The target is scyllo-inositol 2-dehydrogenase (NADP(+)), a bacterial protein.

Target sequence: MSKITEVGLVGYGMAGQAFHAPIISSVNGLNLKTVVERREQKAKDRYPWVSSVKSVEELLADPEIELVVIATPNATHFDYARLALEAGKHVVVDKPFTATSAEAKTLIKLAQEKNCLLSVFQNRRWDGDFQTVRQVIEQGLLGRVVEVEVHYDRYINYLRPHTWKEEENPGAGIVFDLGSHLIDQAQVLFGLPKSVTADIRRQREDSQIDDAFELILNFEKGIKVTLKAGMLVREKGPHFIVHGTKGSFVKYGLDPQEAALKLGLMPNDDPLWGQEPTEDWGVLNTEVNGLHYIGKVETIRGDYRAYYENISAALSQGIKLAVKPEEALNTIRIIELALESQKQQRTLTYSAE

Starting binder, a minibinder of 85 residues: MFITPEEFARYEVELLQPPIVFNIDGKEVTVTTPEQLHELVKAGKVVVIEADEDTVDENGELEIFLYVVDQKGNDVLVKVEPKAN

Computed backbone of the complex, before any changes:
């Protein structure tokens, strides 16, 4: 009989309601047991077996809770993760991991001392478009990769009212919000950069947070990765652009899982979960054994369940974590270096100290 | 929590930043009035999720916020009050 991990979810806002709860409930090795809700309970409408409590302390006092998932605003990640680890609970933290690398180091050390699992929900490693780009690169279809661009294009030409996301807080701004995903993906593809050059700015009138960035990450073997995000991009460009010595791969569109989850769709109800429409398939223009090839590559179907399946397997079977907290620490260090690069207006060398 | 169209119809809605642009059936649809939003919710063209935002204003009165999500996953926040009944 497989062991079932009892899960407490801290935070039932957009991230908890649309992502964590439905994905956890779709994984056989996990049981969503308790949710922290600030208002009267609503998790029972979708998950009738779930208990609701009003505080993280009450959730942590339950000895049956083994894994705590933190899906609250960015500024709370460190304190809630620390409390959960101090209580001897395994922890998953939504991205970004922490507001500072010092906080991340503290949590990693504490998890080791407590012999607890600690991971970060970098779900976009299981975006279908990212997995497809990874395969195109790893199979050598472009020869030696020389440049990669990854873009998050948004058009929100106003300051969103009544949200912490527009307020100056630890870990605020889109370099943390979107940059954490993009930097993590670059780390998966190429490891750690040698240097970072950053342009981080406020473009929307009266913005209290950075709302645009361009990061240039330089890697070994002359690989350059450009990571861009903006909130004043009305005509969207490609999501991924990859150039190599033999060819290029260009991919438009975003993975469909986020939109489906926000609409209330459940992964287990759709046998074609994560499938993209054909118009979103990337174009491969390359040379194969002296022949020029131009064609579409069917996008791999992404599946965010794989993140939590890995967590379940790590806890019950000792399987290796897919997303290690050290990788999330590296992402925060790169964000810190990018902020310093913008401040100093120059390229800065990355050191994994 | 997801809000049904019937539940949503019991609210008076304030659009916080009109005009709102949603992606509906592959096209941009501009919403400038609460009535237009109610029609989209009633037709099942957008989904409504309870927001975990501020709940009390400067006068001590309850403030309720909901996310409205379009077919591409874009969301906006609206303020609501139960209709008098």
């Amino acid at each position: 009989m497989s062991k079932i991990t009892e899960v407490g979810l801290v935070g039932y806002g957009m991230a908890g309601q649309a992502f964590h709860a439905p994905i956890i409930s779709s994984v056989n090795g996990l049981n969503l047991k308790t949710v922290v809700e600030r208002r009267e309970q609503k998790a029972k409408d979708r998950y009738p077996w779930v208990s609701s409590v009003k505080s993280v302390e009450e959730l942590l006092a339950d000895p049956e809770i083994e894994l705590v998932v933190i899906a609250t605003p960015n500024a709370t990640h460190f304190d809630y993760a620390r409390l959960a680890l101090e209580a001897g609970k395994h922890v998953v933290v939504d991205k970004p991991f922490t507001a500072t690398s010092a906080e991340a180091k503290t949590l990693i050390k504490l998890a080791q001392e407590k012999n607890c699992l600690l991971s970060v929900f970098q779900n976009r490693r299981w975006d279908g478009d990212f997995q497809t780009v990874r395969q195109v690169i790893e199979q050598g279809l472009l020869g030696r990769v020389v440049e990669v661009e990854v873009h998050y294009d948004r058009y929100i030409n106003y300051l969103r009212p009544h949200t912490w996301k527009e307020e100056e807080n630890p870990g605020a701004g889109i370099v943390f919000d979107l940059g954490s995903h993009l930097i993590d993906q670059a780390q998966v593809l190429f490891g750690l950069p040698k240097s970072v050059t950053a342009d981080i700015r406020r473009q929307r009138e009266d913005s209290q947070i950075d709302d645009a960035f361009e990061l240039i990450l330089n890697f070994e073997k002359g690989i350059k990765v450009t990571l861009k995000a903006g909130m004043l991009v009305r005509e969207k460009g490609p999501h991924f652009i990859v150039h190599g010595t033999k060819g290029s791969f260009v991919k438009y569109g975003l993975d469909p899982q986020e939109a489906a989850l926000k609409l209330g769709l459940m992964p287990n109800d759709d046998p074609l979960w994560g499938q993209e429409p054909t118009e979103d398939w990337g174009v491969l223009n390359t040379e194969v054994n002296g022949l020029h090839y131009i064609g579409k590559v069917e996008t791999i179907r992404g599946d965010y369940r794989a993140y939590y399946e890995n967590i379940s397997a790590a806890l019950s079977q000792g399987i290796k974590l897919a997303v290690k907290p050290e990788e999330a620490l590296n992402t925060i260090r790169i964000i810190e270096l990018a902020l310093e690069s913008q401040k100093q207006q120059r390229t800065l060398t990355y050191s994994a100290e | 929590m997801f809000i049904t169209p019937e539940e949503f119809a019991r609210y008076e809605v304030e659009l916080l930043q009109p005009p709102i642009v949603f992606n509906i059936d592959g096209k941009e649809v501009t919403v400038t009035t609460p009535e237009q939003l109610h029609e989209l919710v009633k037709a099942g063209k957008v989904v409504v999720i309870e927001a975990d935002e501020d709940t009390v204003d400067e006068n001590g009165e309850l403030e309720i916020f909901l996310y409205v999500v379009d077919q591409k996953g874009n969301d906006v926040l609206v303020k609501v009050e139960p209709k008098a009944n």

Every structure here is a computed model, and every effect on binding is a prediction read from such models, not a measurement.

What happens when a greasy residue on strand 5 of the starting binder gains a negative charge, Val56 to Glu? Predicted binding is unchanged, so the starting design remains the best design so far. Neither Val56 nor Glu56 makes a steady contact with the target, which probably explains the flat result. The binder's Asp52 picks up a backbone hydrogen bond to the target's Arg38, but this brings no predicted gain.

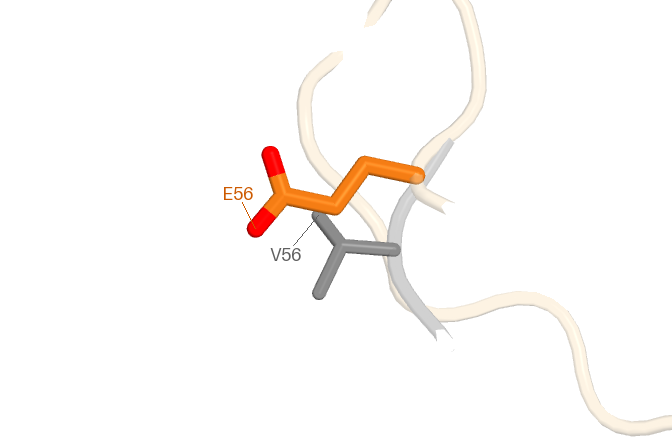
Close-up of Val56 to Glu, with the old side chain in gray and the new one in orange; no target residue (these are drawn in blue) is close enough to appear. Only one of the repeated predictions is pictured each time, with dashes for its possible hydrogen bonds; the text counts only contacts that most of the models share.

Now take two changes together: Glu50 to Pro on strand 4, and Lys72 to Glu in a loop. What should this mutant do? Predicted binding is improved, and both changes are carried forward. Glu50 formed a salt bridge with the target's Arg39, and its backbone hydrogen-bonded to the target's Gln17. Pro50 gives up the salt bridge, keeps the backbone bond and rests against Lys42. Residue 72 only grazes the target's Ala259, before and after. The binder's Met1 also loses its backbone bond to Gln17 and its contact with Lys42. On paper that is more lost than gained, so the contacts don't explain the improvement, nor do they show which change deserves credit.

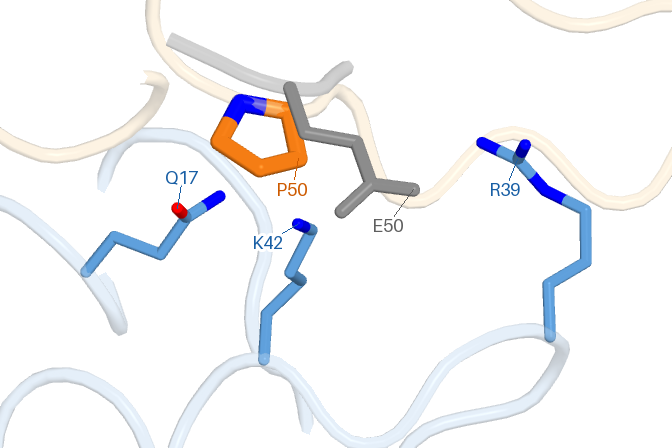
Close-up of Glu50 to Pro, with the target's Gln17, Arg39 and Lys42.

Next door on strand 4, how does Ile49 to Met fare, one hydrophobic side chain for another? Predicted binding is stronger, and Met49 joins the best design so far. Ile49 sits against the target's Met14 and Gln17. Met49 keeps both and also reaches Lys262. The likely reason is length: methionine is longer and more flexible than isoleucine, so it can cover more of the surface.

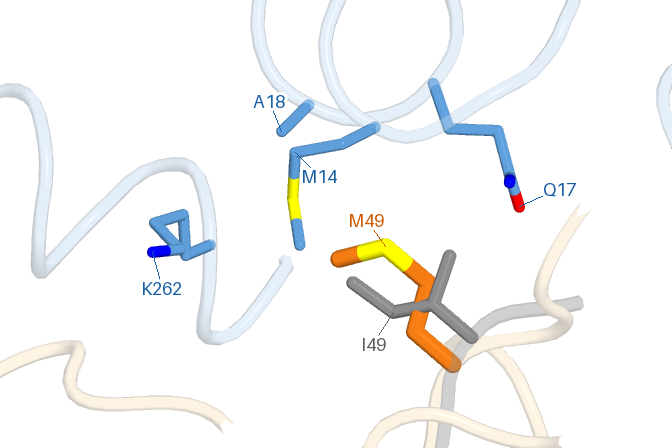
Close-up of Ile49 to Met, with the target's Met14, Gln17, Ala18 and Lys262.

Suppose position 49 goes back, Met49 to Ile, while Tyr67 on strand 6 becomes Asp and Glu72 becomes Asp. Where does that leave the binder? Predicted binding is much weaker, and the best design so far stays as it was. The model no longer settles on a trustworthy arrangement, so the new contacts can't be read. Before the changes, Met49 touched the target's Met14, Gln17 and Lys262, Tyr67 lay against Met14, and Glu72 made only a slight touch on Ala259. Ile49 was tolerated earlier, so it probably isn't the whole story. Placing a charged aspartate where an aromatic ring met Met14 is a plausible cause, though this mutant can't isolate it.

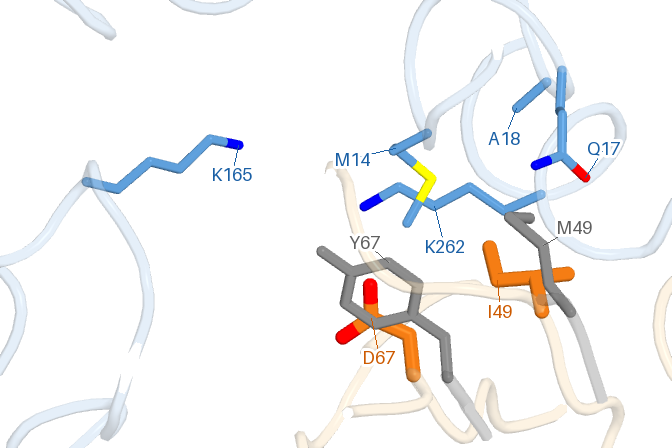
Close-up of Met49 to Ile and Tyr67 to Asp, with the target's Met14, Gln17, Ala18, Lys165 and Lys262.

Consider three changes at once: Phe2 to Lys in the N-terminal loop, Val47 to Pro on strand 4 and Phe65 to Tyr on strand 6. Does the binder absorb them? Predicted binding is sharply reduced, and none of the three is kept. Again the model gives no dependable placement. What was at stake is clear: Phe2 packed against the target's Gln17, Arg46 and Gly264, Val47 against Leu263, and Phe65 against His162. Lysine at position 2 would bring a positive charge towards Arg46, which may contribute, but the three effects can't be separated.

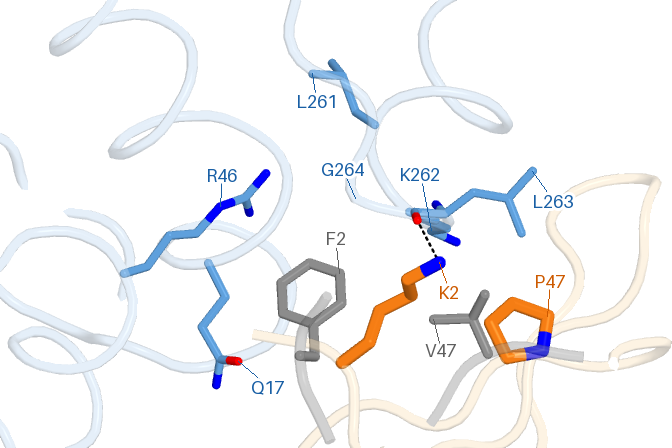
Close-up of Phe2 to Lys and Val47 to Pro, with the target's Gln17, Arg46, Leu261, Lys262, Leu263 and Gly264.

What if position 2 keeps its ring but gains a hydroxyl, Phe2 to Tyr, alongside Pro50 to Thr and Asp57 to Asn on strand 5? Predicted binding is improved, and all three changes are carried forward. Phe2 packed on Gln17, Arg46 and Gly264. Tyr2 packs on Arg46, Lys262, Leu263 and Gly264, and its side chain hydrogen-bonds to the target's backbone at Leu261, Lys262 and Gly264. Thr50 keeps the backbone bond to Gln17 and the contact with Lys42, and adds a side-chain hydrogen bond to Gln17. Residue 57 has no steady contact either way. Met1 regains its backbone bond to Gln17 and sits against Lys42 and Asp45. The new polar groups probably help, but this mutant alone can't say which matters most.

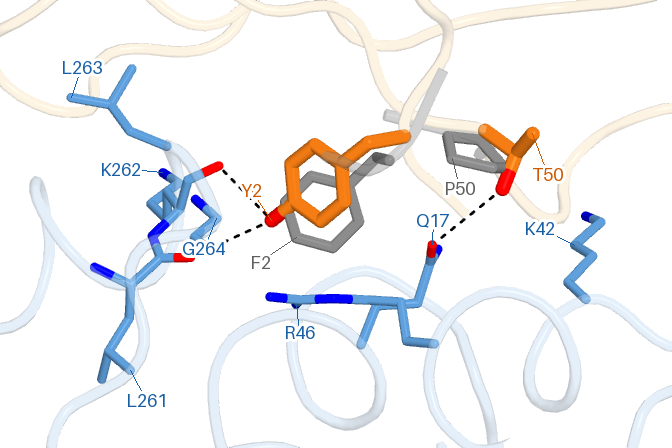
Close-up of Phe2 to Tyr and Pro50 to Thr, with the target's Gln17, Lys42, Arg46, Leu261, Lys262, Leu263 and Gly264.

Can a plain hydrophobic side chain do the same job? Try Tyr2 to Leu, on its own. Predicted binding is far weaker, so Tyr2 stays. Leu2 touches only Gly264; the contacts with Arg46, Lys262 and Leu263 go, as do all the side-chain hydrogen bonds. Met49 gains contact with Lys262, while Met1 loses Lys42. Leucine has neither an aromatic ring nor a polar group, which likely accounts for the drop.

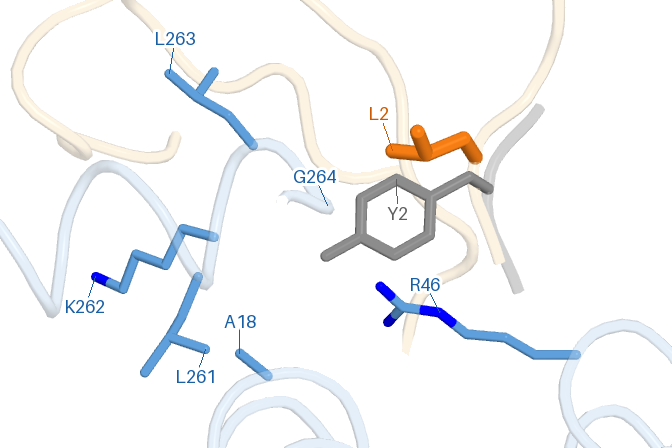
Close-up of Tyr2 to Leu, with the target's Ala18, Arg46, Leu261, Lys262, Leu263 and Gly264.

Two small adjustments in loops come next: Leu16 to Val, which trims a side chain, and Ala51 to Leu, which enlarges one. What is the result? Predicted binding is reduced, and the best design so far is retained. The changed residues hold their own contacts: position 16 still meets the target's Pro161, and position 51 still makes its backbone hydrogen bond to Lys42. The differences lie nearby. The binder's Gln17 loses Pro161, and Thr50 loses its side-chain bond to the target's Gln17, while Asp52 gains Tyr12. Those losses may explain the drop, but not which change causes it.

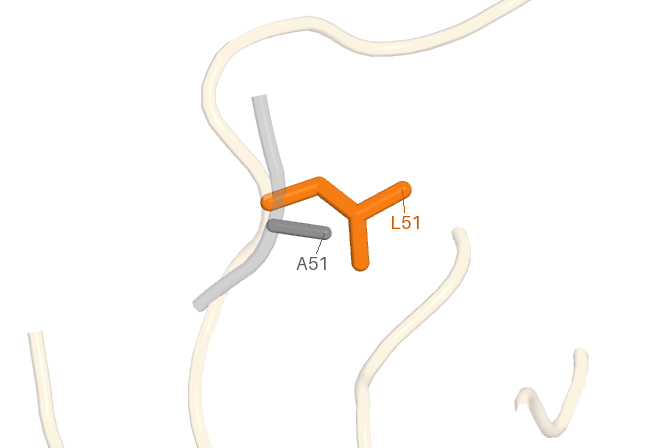
Close-up of Ala51 to Leu; no target residue is close enough to be drawn.

How much rests on the hydroxyl of Tyr2? Tyr2 to Phe removes it and leaves the ring. Predicted binding is weaker, though the fall is smaller than with leucine, and Tyr2 is kept. Phe2 retains the packing on Arg46, Lys262, Leu263 and Gly264 but loses the hydrogen bonds to the backbone of Leu261, Lys262 and Gly264. As this is the only change, those lost bonds are the likely reason.

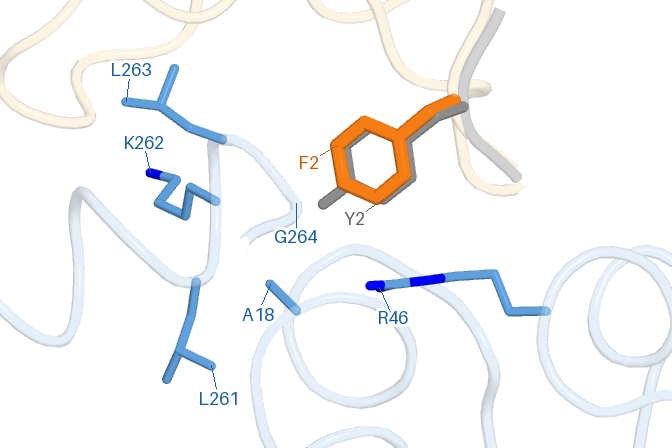
Close-up of Tyr2 to Phe, with the target's Ala18, Arg46, Leu261, Lys262, Leu263 and Gly264.

Would more aromatic bulk add grip? This mutant combines Met1 to Trp, Asp54 to Trp in a loop and Val76 to Phe on strand 7. Predicted binding is much reduced, and the three changes are dropped. Met1 had a backbone bond to Gln17 and contacts with Lys42 and Asp45; Trp1 trades them for Arg46. Tyr2 loses its bond to the backbone of Gly264. Trp54 does pack on Arg39, which Asp54 only brushed, and residue 76 skims Tyr158 as before. The large Trp1 may disturb the N-terminal loop, but the changes were not tested apart.

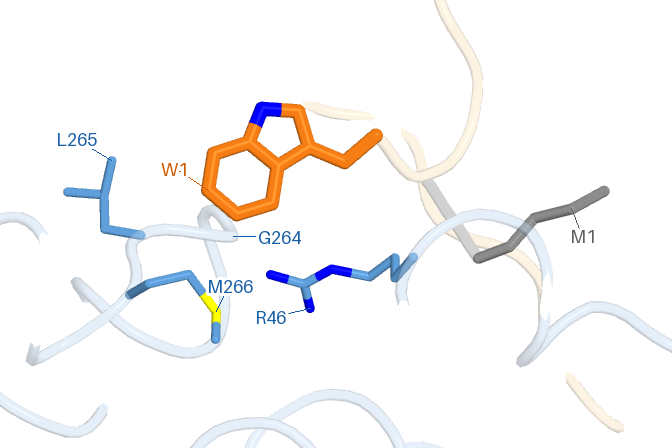
Close-up of Met1 to Trp, the old binder laid onto the new pose, with the target's Arg46, Gly264, Leu265 and Met266.

What follows from Asp52 to Gly, Asp54 to Glu and Leu77 to Phe, two loop changes and one on strand 7? Predicted binding is weaker, and the best design so far stands. Asp52 packed on the target's Gly13; Gly52 instead makes a backbone bond to Lys42, while Ala51 loses its own. Phe77 keeps His162 and adds Thr163. Asp54 lightly touched Arg39, whereas Glu54 comes near Glu40, a like charge that may count against it. The three shares remain unknown.

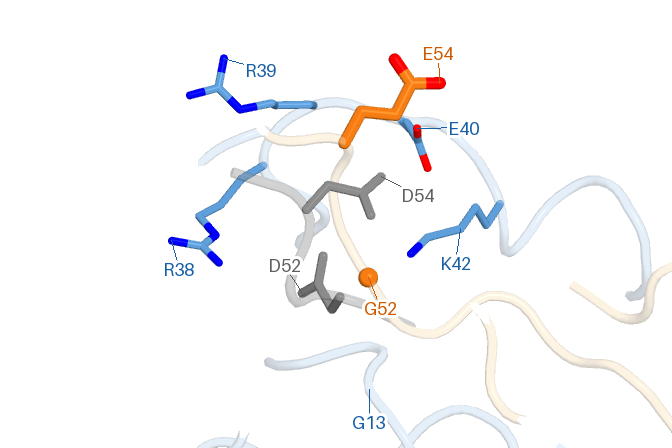
Close-up of Asp52 to Gly and Asp54 to Glu, with the target's Gly13, Arg38, Arg39, Glu40 and Lys42.

And if Leu16 becomes Arg, Asp54 becomes Met and Glu72 becomes Met? Predicted binding is far weaker, and nothing is carried forward. Leu16 packed on Pro161; Arg16 makes only faint contact with Pro161 and His162. The binder's Gln17 loses Tyr158 and Pro161, and Ala51 loses its backbone bond to Lys42. Met54 gains packing on Arg39, Leu77 gains Thr163, and residue 72 still makes only marginal contact. Swapping a greasy side chain for a charged one at position 16 is a reasonable suspect, not a proven one.

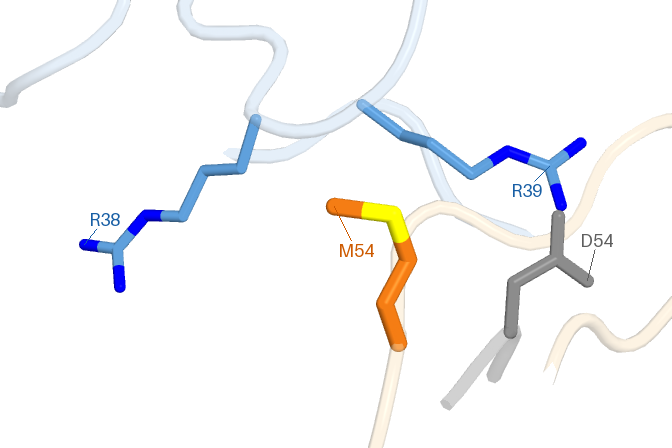
Close-up of Asp54 to Met, with the target's Arg38 and Arg39.

What does the negative charge on strand 7 contribute? Asp75 to Thr removes it, with nothing else altered. Predicted binding is reduced, and Asp75 stays. Asp75 packed on Met14 and Lys262 and formed a salt bridge with Lys262. Thr75 keeps only Met14. Threonine carries no charge to pair with lysine, the likely reason for the loss.

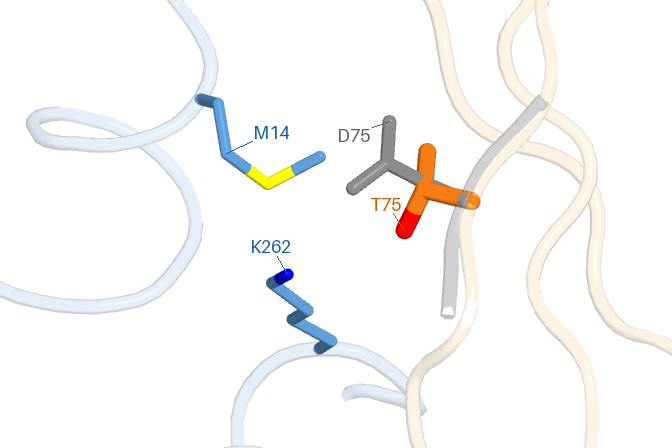
Close-up of Asp75 to Thr, with the target's Met14 and Lys262.

Last, how does the binder take Val21 to Ala on strand 2, Met49 to His and Glu53 to Asp in a loop? Predicted binding is greatly reduced, and the changes are rejected. The model finds no reliable placement. Val21 and Glu53 had no steady target contact, whereas Met49 lay against Met14 and Gln17. Losing that flexible hydrophobic side chain may matter, but the mutant doesn't isolate it.

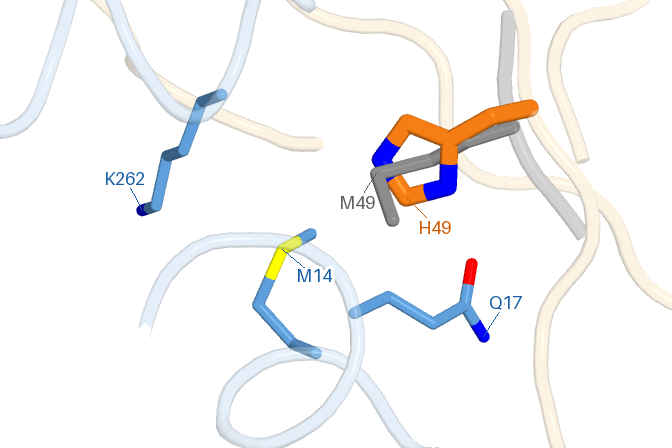
Close-up of Met49 to His, with the target's Met14, Gln17 and Lys262.

The overall best is therefore the mutant that brought in Tyr2, Thr50 and Asn57, on top of the earlier Met49 and Glu72. Its predicted binding is far stronger than that of the starting design.

Final binder: MYITPEEFARYEVELLQPPIVFNIDGKEVTVTTPEQLHELVKAGKVVVMTADEDTVNENGELEIFLYVVDQEGNDVLVKVEPKAN

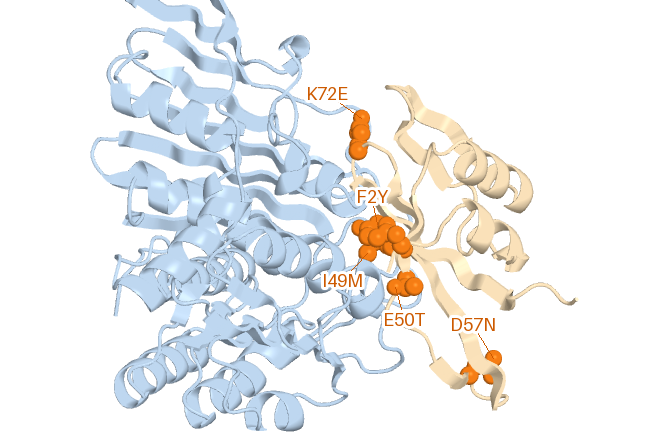
The whole final complex, with the target in pale blue, the binder in pale orange and the side chains that differ from the start as orange spheres.

What does this target want, then? The predictions speak most clearly at position 2, beside Arg46 and Leu261 to Gly264: they favor an aromatic ring that also carries a hydroxyl. Phenylalanine is predicted to be weaker there, and leucine much weaker. At position 75 they favor an acidic side chain to pair with Lys262. At position 49, facing Met14 and Gln17, they favor methionine over isoleucine; histidine appeared only in a poor combination.

Other lessons are softer. Position 50 keeps its backbone bond to Gln17 as Glu, Pro or Thr, and threonine is in the best design, but it never changed alone. Leu16, near Pro161, seems best left hydrophobic and full-sized, though both replacements came with other changes. Tyr67 against Met14, Val47 against Leu263 and Phe65 against His162 are sensible to keep, since the mutants that altered them fared badly as a whole. The predictions give reason to avoid stripping polar groups from position 2 or the charge from position 75, and to be wary of bulk at position 1 and of new charges where hydrophobic side chains meet the target.